The target is the ribosomal silencing factor RsfS from Chloroflexota.

Target sequence: MNQSLRDAAQDARLAVDLASEAIASDILLLDISTSSDFADYFVIMSASSVRQINSLSESIDKGLRDSGLTRHHKEGIASSGWVLLDFGDLIIHIFGIEQREHYNLESAWSQATEVIRLQ

Starting minibinder sequence: MEIKIDIEDLIEELKEARKSGDPFYRELRVLIIMLFVILKNGDKSSPIYKEAAKKYRIIIEKRKQ

Here is the predicted structure of the unmutated complex.
């Protein structure tokens, strides 16, 4: 019956791989499941340009969709420097470099476990 | 505009949004996450805050009907 169990941790790791392949910088996977009830993982990354934010958004959306995970919602626009992709238990954050530093998203979940950090 | 946006209220609404699975809550959930982060950084003057807060207030007003 449970031949193939979808695991948000596996989805989060795939998102990290997709971001790395698309040359995102400062990729961080946070396990927030113990500090919140609204999602299990954040994957956070930095992009060097508006064009790269759009490219990352498309690459990650397609890669997860090809693996069977459909996006619930997308918010933000690349020109603002922050795009958020909501996949349910997994939330993807794509920042411009300045916005990554300004919002310091990981500090809002400082009790979360850093599962992966790639420079 | 008139609705006060408070960090603790946002967290409680996120819990309910996840449980419900209602498409209405999918857009709200993303806005709440953004507002929570922005408010922790005190960035109420930013265009991102203004747009997110506007959308949030519209959604909340509809729910009161």
């Amino acid at each position: 019956m449970n031949q193939s169990l979808r695991d948000a941790a596996q989805d989060a790791r795939l998102a990290v791989d997709l971001a790395s392949e698309a040359i995102a910088s400062d990729i961080l996977l946070l396990d927030i499941s113990t500090s919140s009830d609204f999602a299990d993982y954040f994957v956070i990354m930095s992009a060097s340009s508006v064009r790269q934010i759009n490219s990352l958004s498309e690459s990650i959306d397609k890669g997860l969709r090809d693996s069977g995970l459909t996006r619930h919602h997308k918010e933000g626009i690349a020109s603002s420097g922050w795009v958020l992709l909501d996949f349910g238990d997994l939330i993807i954050h794509i920042f411009g470099i300045e916005q990554r530093e300004h919002y310091n998203l990981e500090s809002a979940w400082s009790q979360a476990t850093e599962v992966i950090r790639l420079q | 505009m008139e609705i006060k946006i408070d960090i603790e209220d946002l967290i409680e609404e996120l819990k309910e949004a996840r449980k419900s699975g209602d498409p209405f809550y999918r857009e709200l959930r993303v806005l709440i996450i953004m507002l929570f982060v922005i408010l922790k950084n005190g960035d109420k003057s930013s265009p991102i805050y203004k747009e997110a807060a506007k959308k949030y207030r519209i959604i909340i007003e509809k729910r009161k009907q």

All structures and outcomes here are computed predictions, and none comes from a laboratory measurement.

## Round 1: I48V

The starting design serves as the current lead. Its Ile48, in helix 3, rests against Ser80 and Tyr103 of the target, and I48V shortens this side chain by one carbon. As a result of the mutation, predicted affinity is neither gained nor lost, and the lead is unchanged. Val48 only grazes target Ser80, Trp82 and Tyr103, which suggests that close packing here contributes little.

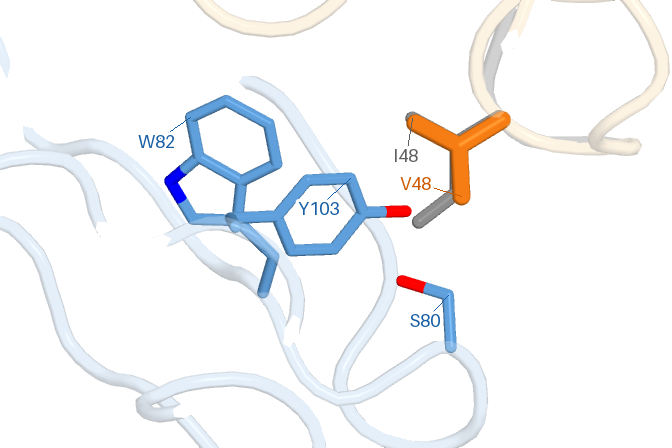
I48V near target Ser80, Trp82 and Tyr103, with the old side chain in gray, the new one in orange and target residues in blue. Only one of the repeated predictions is pictured each time, with dashes for its possible hydrogen bonds; a bond that most other predictions lack is treated as absent in the text.

## Round 2: D43W

Asp43, in a binder loop, hydrogen-bonds to target His102 and Tyr103 and lies against the histidine. D43W, when compared with the current lead, produces looser predicted binding and is set aside. Trp43 touches both target residues but hydrogen-bonds to neither, and binder Val37 and Asn41 lose their packing against Tyr103. A large ring seems a poor substitute for a compact hydrogen-bond acceptor.

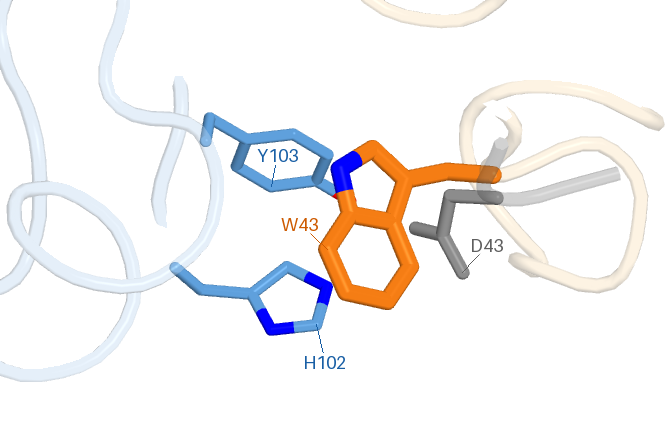
D43W beside target His102 and Tyr103.

## Round 3: D43Y

D43Y replaces the same aspartate, the partner of target His102 and Tyr103, with tyrosine. Versus the current lead, this variant is predicted to be much the weaker binder, so Asp43 stays. Tyr43 finds no lasting contact with the target, and a new hydrogen bond from binder Asn41 to the backbone of target Asn104 does not compensate. Both aromatic residues probably fail to reproduce the short polar reach of aspartate.

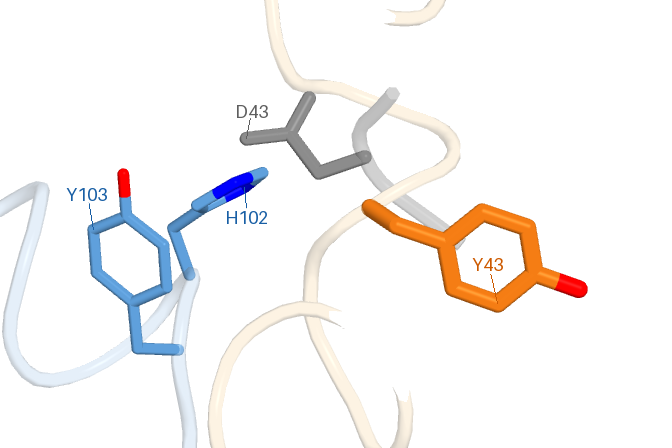
D43Y with target His102 and Tyr103.

## Round 4: L31F

Leu31, in binder helix 2, leans on target Glu75. The L31F variant is built from the current lead. Toward the target, it is computed to be the weaker binder and is dropped. Phe31 still meets Glu75, while binder Arg29 loses its packing with target Gly88 and binder Asp43 its hydrogen bond to target Tyr103. The same losses are harmless in round 1, so the contacts do not explain this result.

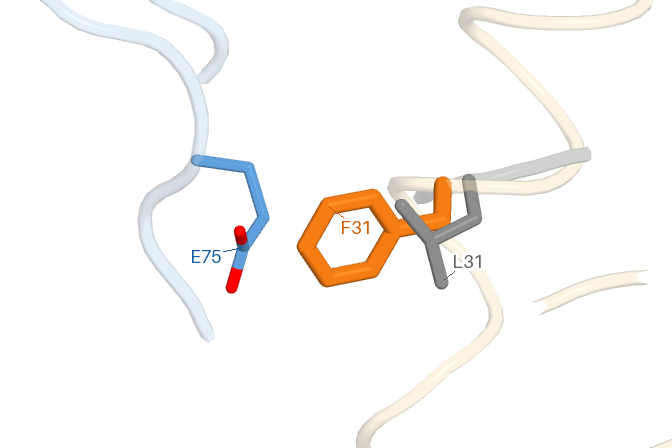
L31F next to target Glu75.

## Round 5: I48T

I48T puts a small polar side chain where binder Ile48 meets target Ser80 and Tyr103. Carrying this mutation, the modelled complex appears as stable as that of the current lead, which is retained. Like valine, Thr48 only brushes target Ser80, Trp82 and Tyr103. The position apparently does not require a purely hydrophobic residue.

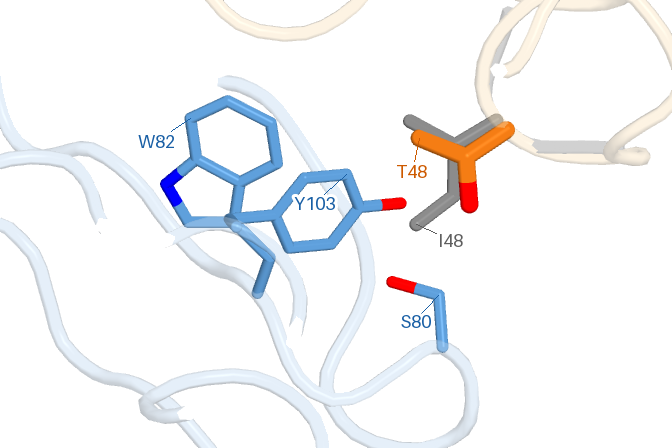
I48T near target Ser80, Trp82 and Tyr103.

## Round 6: I48D

I48D exchanges the isoleucine lying against target Ser80 and Tyr103 for a negatively charged residue. As a result, predicted affinity neither rises nor falls, and Ile48 remains. Asp48 forms a hydrogen bond to Tyr103, while binder Asp43 loses its own bond to that residue. One interaction may simply replace the other, leaving no net benefit.

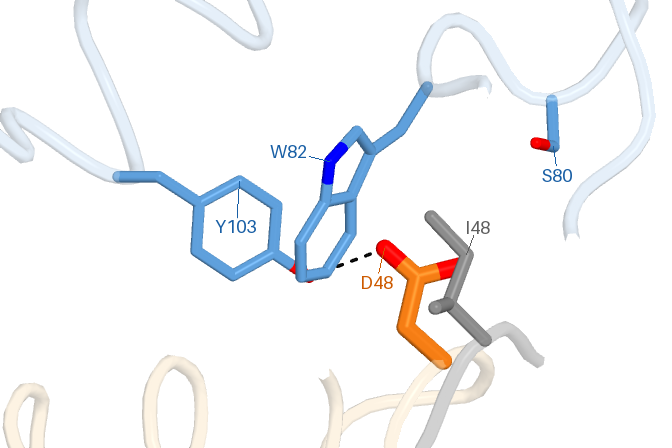
I48D with target Ser80, Trp82 and Tyr103.

## Round 7: N41H

Asn41, in binder helix 2, touches target Tyr103 and hydrogen-bonds to its backbone. Compared with the current lead, N41H produces equivalent predicted binding and is not adopted. His41 preserves both interactions. Histidine, like asparagine, can donate and accept hydrogen bonds, which probably lets it fill the same role.

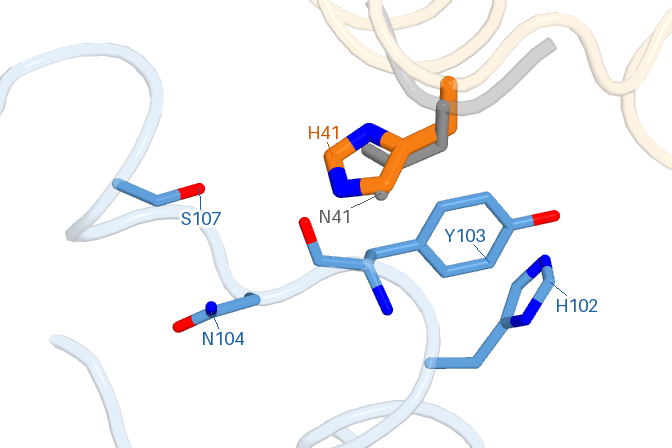
N41H among target His102, Tyr103, Asn104 and Ser107.

## Round 8: I48Y

I48Y places a large aromatic residue where binder Ile48 contacts target Ser80 and Tyr103. Versus the current lead, the variant is expected to be an equally good binder, and the lead stands. Tyr48 reaches target Glu75 and Gly76, hydrogen-bonding to the glutamate, while binder Lys15 and Arg18 lose some contacts. With small, polar, charged and aromatic replacements all faring alike, position 48 looks permissive.

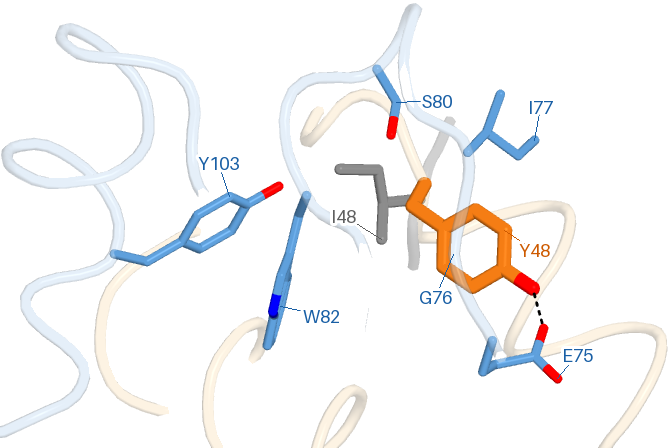
I48Y with target Glu75, Gly76, Ile77, Ser80, Trp82 and Tyr103.

## Round 9: R29Q

Arg29, in binder helix 2, hydrogen-bonds to the backbones of target Phe38 and Gly88, lies against Gly88 and forms a salt bridge with Asp86. Built from the current lead, the R29Q variant is predicted to bind neither more strongly nor more weakly, and is not kept. Gln29 retains only the bond to Phe38, while binder Arg26 picks up the contact with Gly88. Arginine's additional interactions seem to bring little net gain, perhaps because confining its bulky charged tip has a cost.

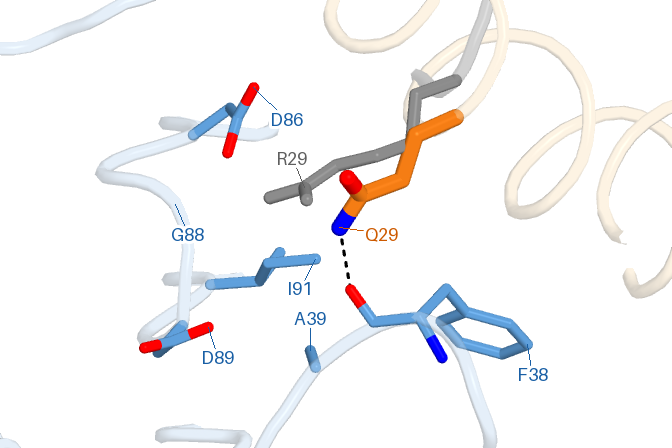
R29Q amid target Phe38, Ala39, Asp86, Gly88, Asp89 and Ile91.

## Round 10: E27Q

Glu27, in binder helix 2, sits against target His73, and E27Q removes its charge while preserving its shape. With this mutation, the complex is modelled to be as stable as that of the current lead, so Glu27 stays. Gln27 touches His73 as well, suggesting that this contact does not depend on a negative charge.

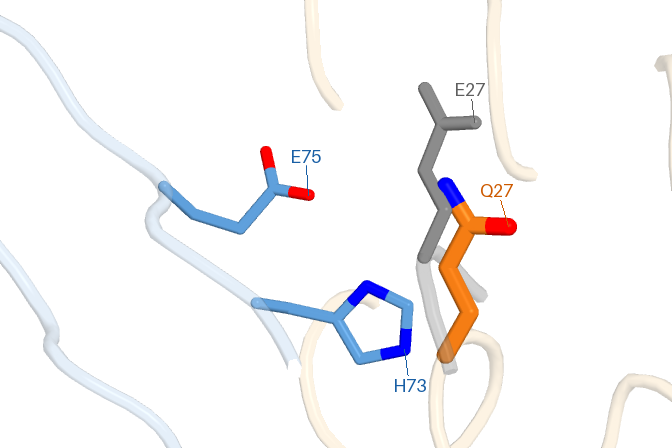
E27Q beside target His73 and Glu75.

## Round 11: V30L

Val30, in binder helix 2, faces the target's strands, touching His73, Glu75, Leu84 and Asp86. As a result of V30L, predicted affinity toward the target is gained, and the variant becomes the current lead. Leu30 keeps all of valine's partners and also reaches target Lys74 and Ile91, although binder Ile33 loses contact with target Leu84. The longer aliphatic side chain probably fills this partly hydrophobic patch more completely, shielding more nonpolar surface from water.

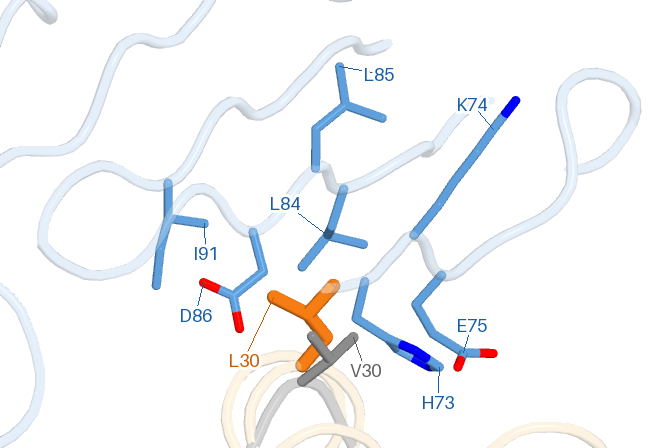
V30L against target His73, Lys74, Glu75, Leu84, Asp86 and Ile91.

## Round 12: R29K

In the lead carrying V30L, Arg29 still hydrogen-bonds to the backbones of target Phe38 and Gly88 and pairs with Asp86. R29K, when compared with this lead, produces far tighter predicted binding, making V30L+R29K the current lead. Lys29 keeps those polar interactions and also nestles against Phe38 and Asp86, while binder Arg18 loses contacts with target Phe38, Ala39 and Asp40. Since arginine and glutamine fare alike in round 9, charge alone is an unlikely explanation. Lysine's smaller tip may deliver the charge with a better fit.

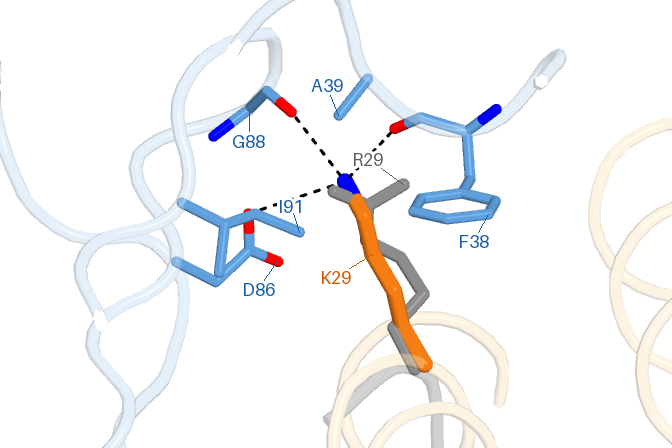
R29K with target Phe38, Ala39, Asp86, Gly88 and Ile91.

## Round 13: K15R

Lys15, in binder helix 1, now makes only glancing contact with target Asp37. Versus the current lead, the K15R variant is predicted to bind equally well and is not carried forward. Arg15 forms a salt bridge with Asp37. Such pairs often add little when water competes for both charges, which may be the case at this target loop.

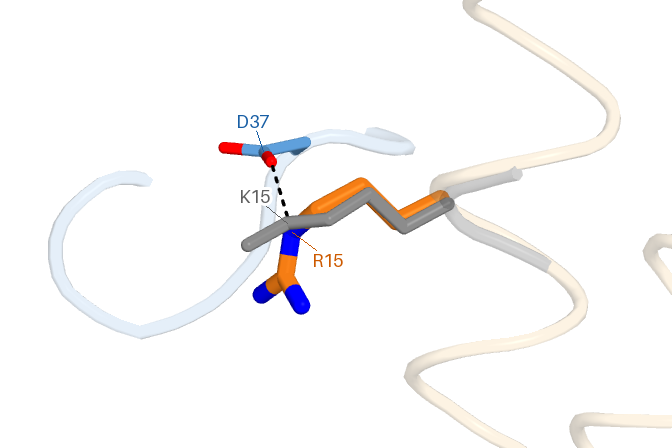
K15R next to target Asp37.

## Round 14: E51A

Glu51, in binder helix 3, has no consistent contact with the target. The E51A variant, built from the current lead, is computed to be neither a stronger nor a weaker binder, and the lead is unchanged. Ala51 likewise has no steady partner, so the position probably lies outside the working interface.

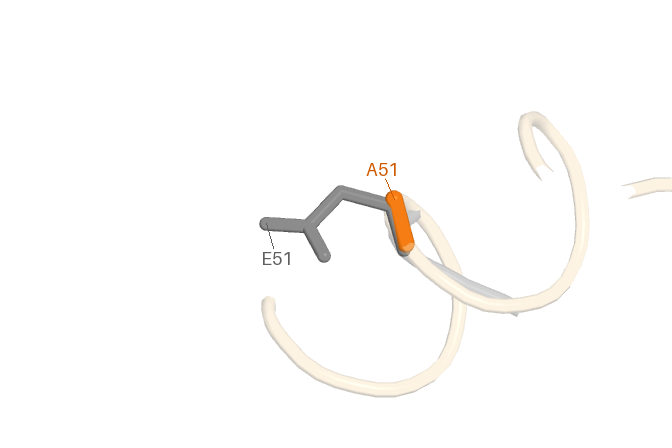
E51A, with no target residue close enough to be drawn.

## Round 15: R18K

Arg18, in helix 1 of the current lead, only skims target Asp37. Carrying R18K, the predicted complex appears just as stable as before, and arginine is retained. Lys18 hydrogen-bonds to the backbone of Asp37. Together with round 13, this suggests that extra polar contacts to that target residue offer little.

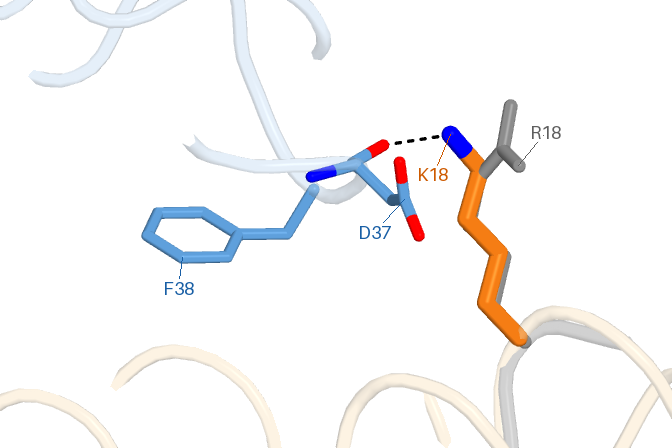
R18K near target Asp37 and Phe38.

## Round 16: L30F

Binder Leu30 is seated among target His73, Lys74, Glu75, Leu84, Asp86 and Ile91. As a result of L30F, a great deal of predicted affinity is lost, and the current lead keeps leucine. Phe30 holds on to His73, Glu75 and Leu84 but gives up Lys74, Asp86 and Ile91. The series of valine, leucine and phenylalanine points to an optimum in size and shape: valine seems too short, and the rigid ring too broad to settle in.

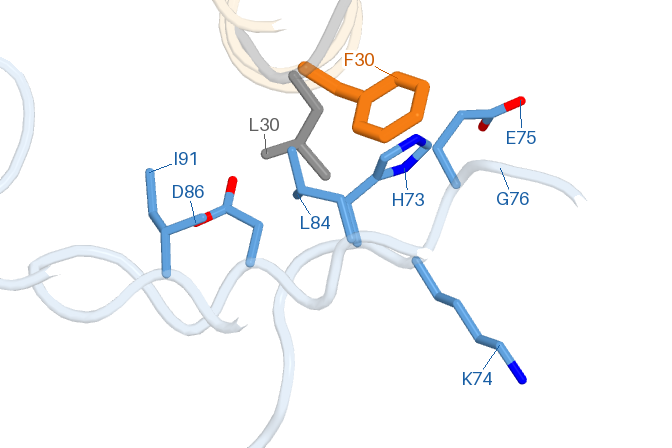
L30F against target His73, Lys74, Glu75, Leu84, Asp86 and Ile91.

## Round 17: I33W

Ile33, in binder helix 2, lies against target Phe38. Compared with the current lead, I33W produces much looser predicted binding and is discarded. Trp33 touches target Phe38, Ala39, Phe42 and Ile91, but binder Lys29 loses its packing with target Asp86, as does binder Ile48 with target Trp82. The bulky indole may wedge the binder out of its preferred seating, so a wider reach need not mean a better fit.

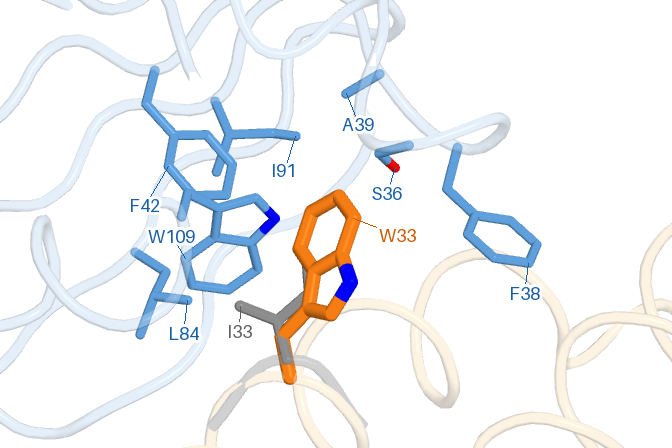
I33W among target Phe38, Ala39, Phe42, Leu84, Ile91 and Trp109.

## Round 18: K29E

K29E reverses the charge of binder Lys29, which pairs with target Asp86 and hydrogen-bonds to the backbones of Phe38 and Gly88. Versus the current lead, the variant is expected to be by far the weaker binder, so Lys29 stays. Glu29 keeps only a faint contact with Phe38. Binder Arg26 takes over the salt bridge and the bond to Phe38, without rescuing the design. Glutamate cannot donate lysine's hydrogen bonds and, unlike the neutral glutamine of round 9, is probably repelled by Asp86.

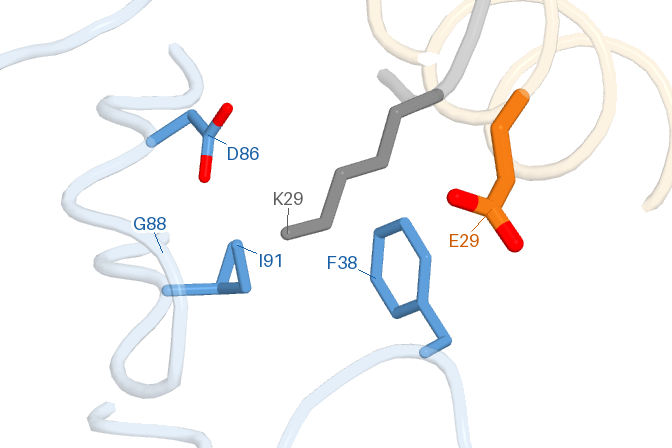
K29E with target Phe38, Asp86, Gly88 and Ile91.

## What the target wants from a binder

The best design overall carries V30L+R29K and is predicted to bind far more strongly than the starting design, through a confidently modelled interface.

Final sequence: MEIKIDIEDLIEELKEARKSGDPFYRELKLLIIMLFVILKNGDKSSPIYKEAAKKYRIIIEKRKQ

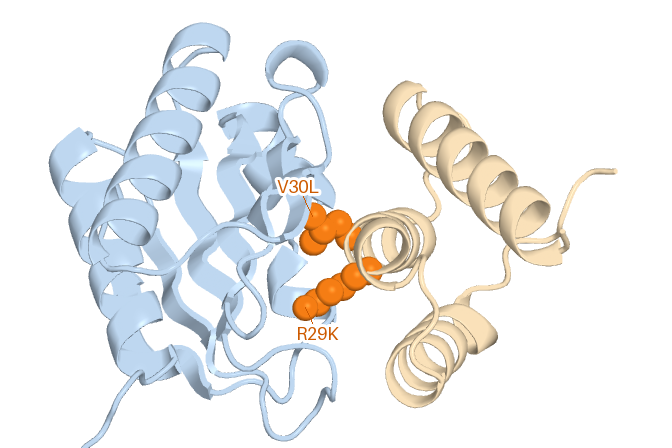
The whole final complex, with the target in pale blue, the binder in pale orange and the V30L+R29K side chains as orange spheres.

The predictions favor an interface carried by binder helix 2. Position 29 does best with lysine, which engages target Asp86 and the backbones of Phe38 and Gly88. Position 30 does best with leucine, a medium-sized aliphatic residue that reaches target Leu84 and Ile91. In the binder loop, the small polar Asp43 is favored beside target His102 and Tyr103, while position 41 accepts asparagine or histidine for its bond to the target backbone. Binder Met34, Phe36, Val37 and Ile38 cover a hydrophobic surface that includes target Trp82, Tyr103 and Trp109, although no mutation tests their importance.

The predictions disfavor a negative charge at binder position 29 and the aromatic replacements tried at 30, 31, 33 and 43. They are indifferent to the mutations tried at 15, 18, 27, 48 and 51. Overall, they favor closely fitting side chains at 29 and 30 over added bulk or extra polar contacts elsewhere.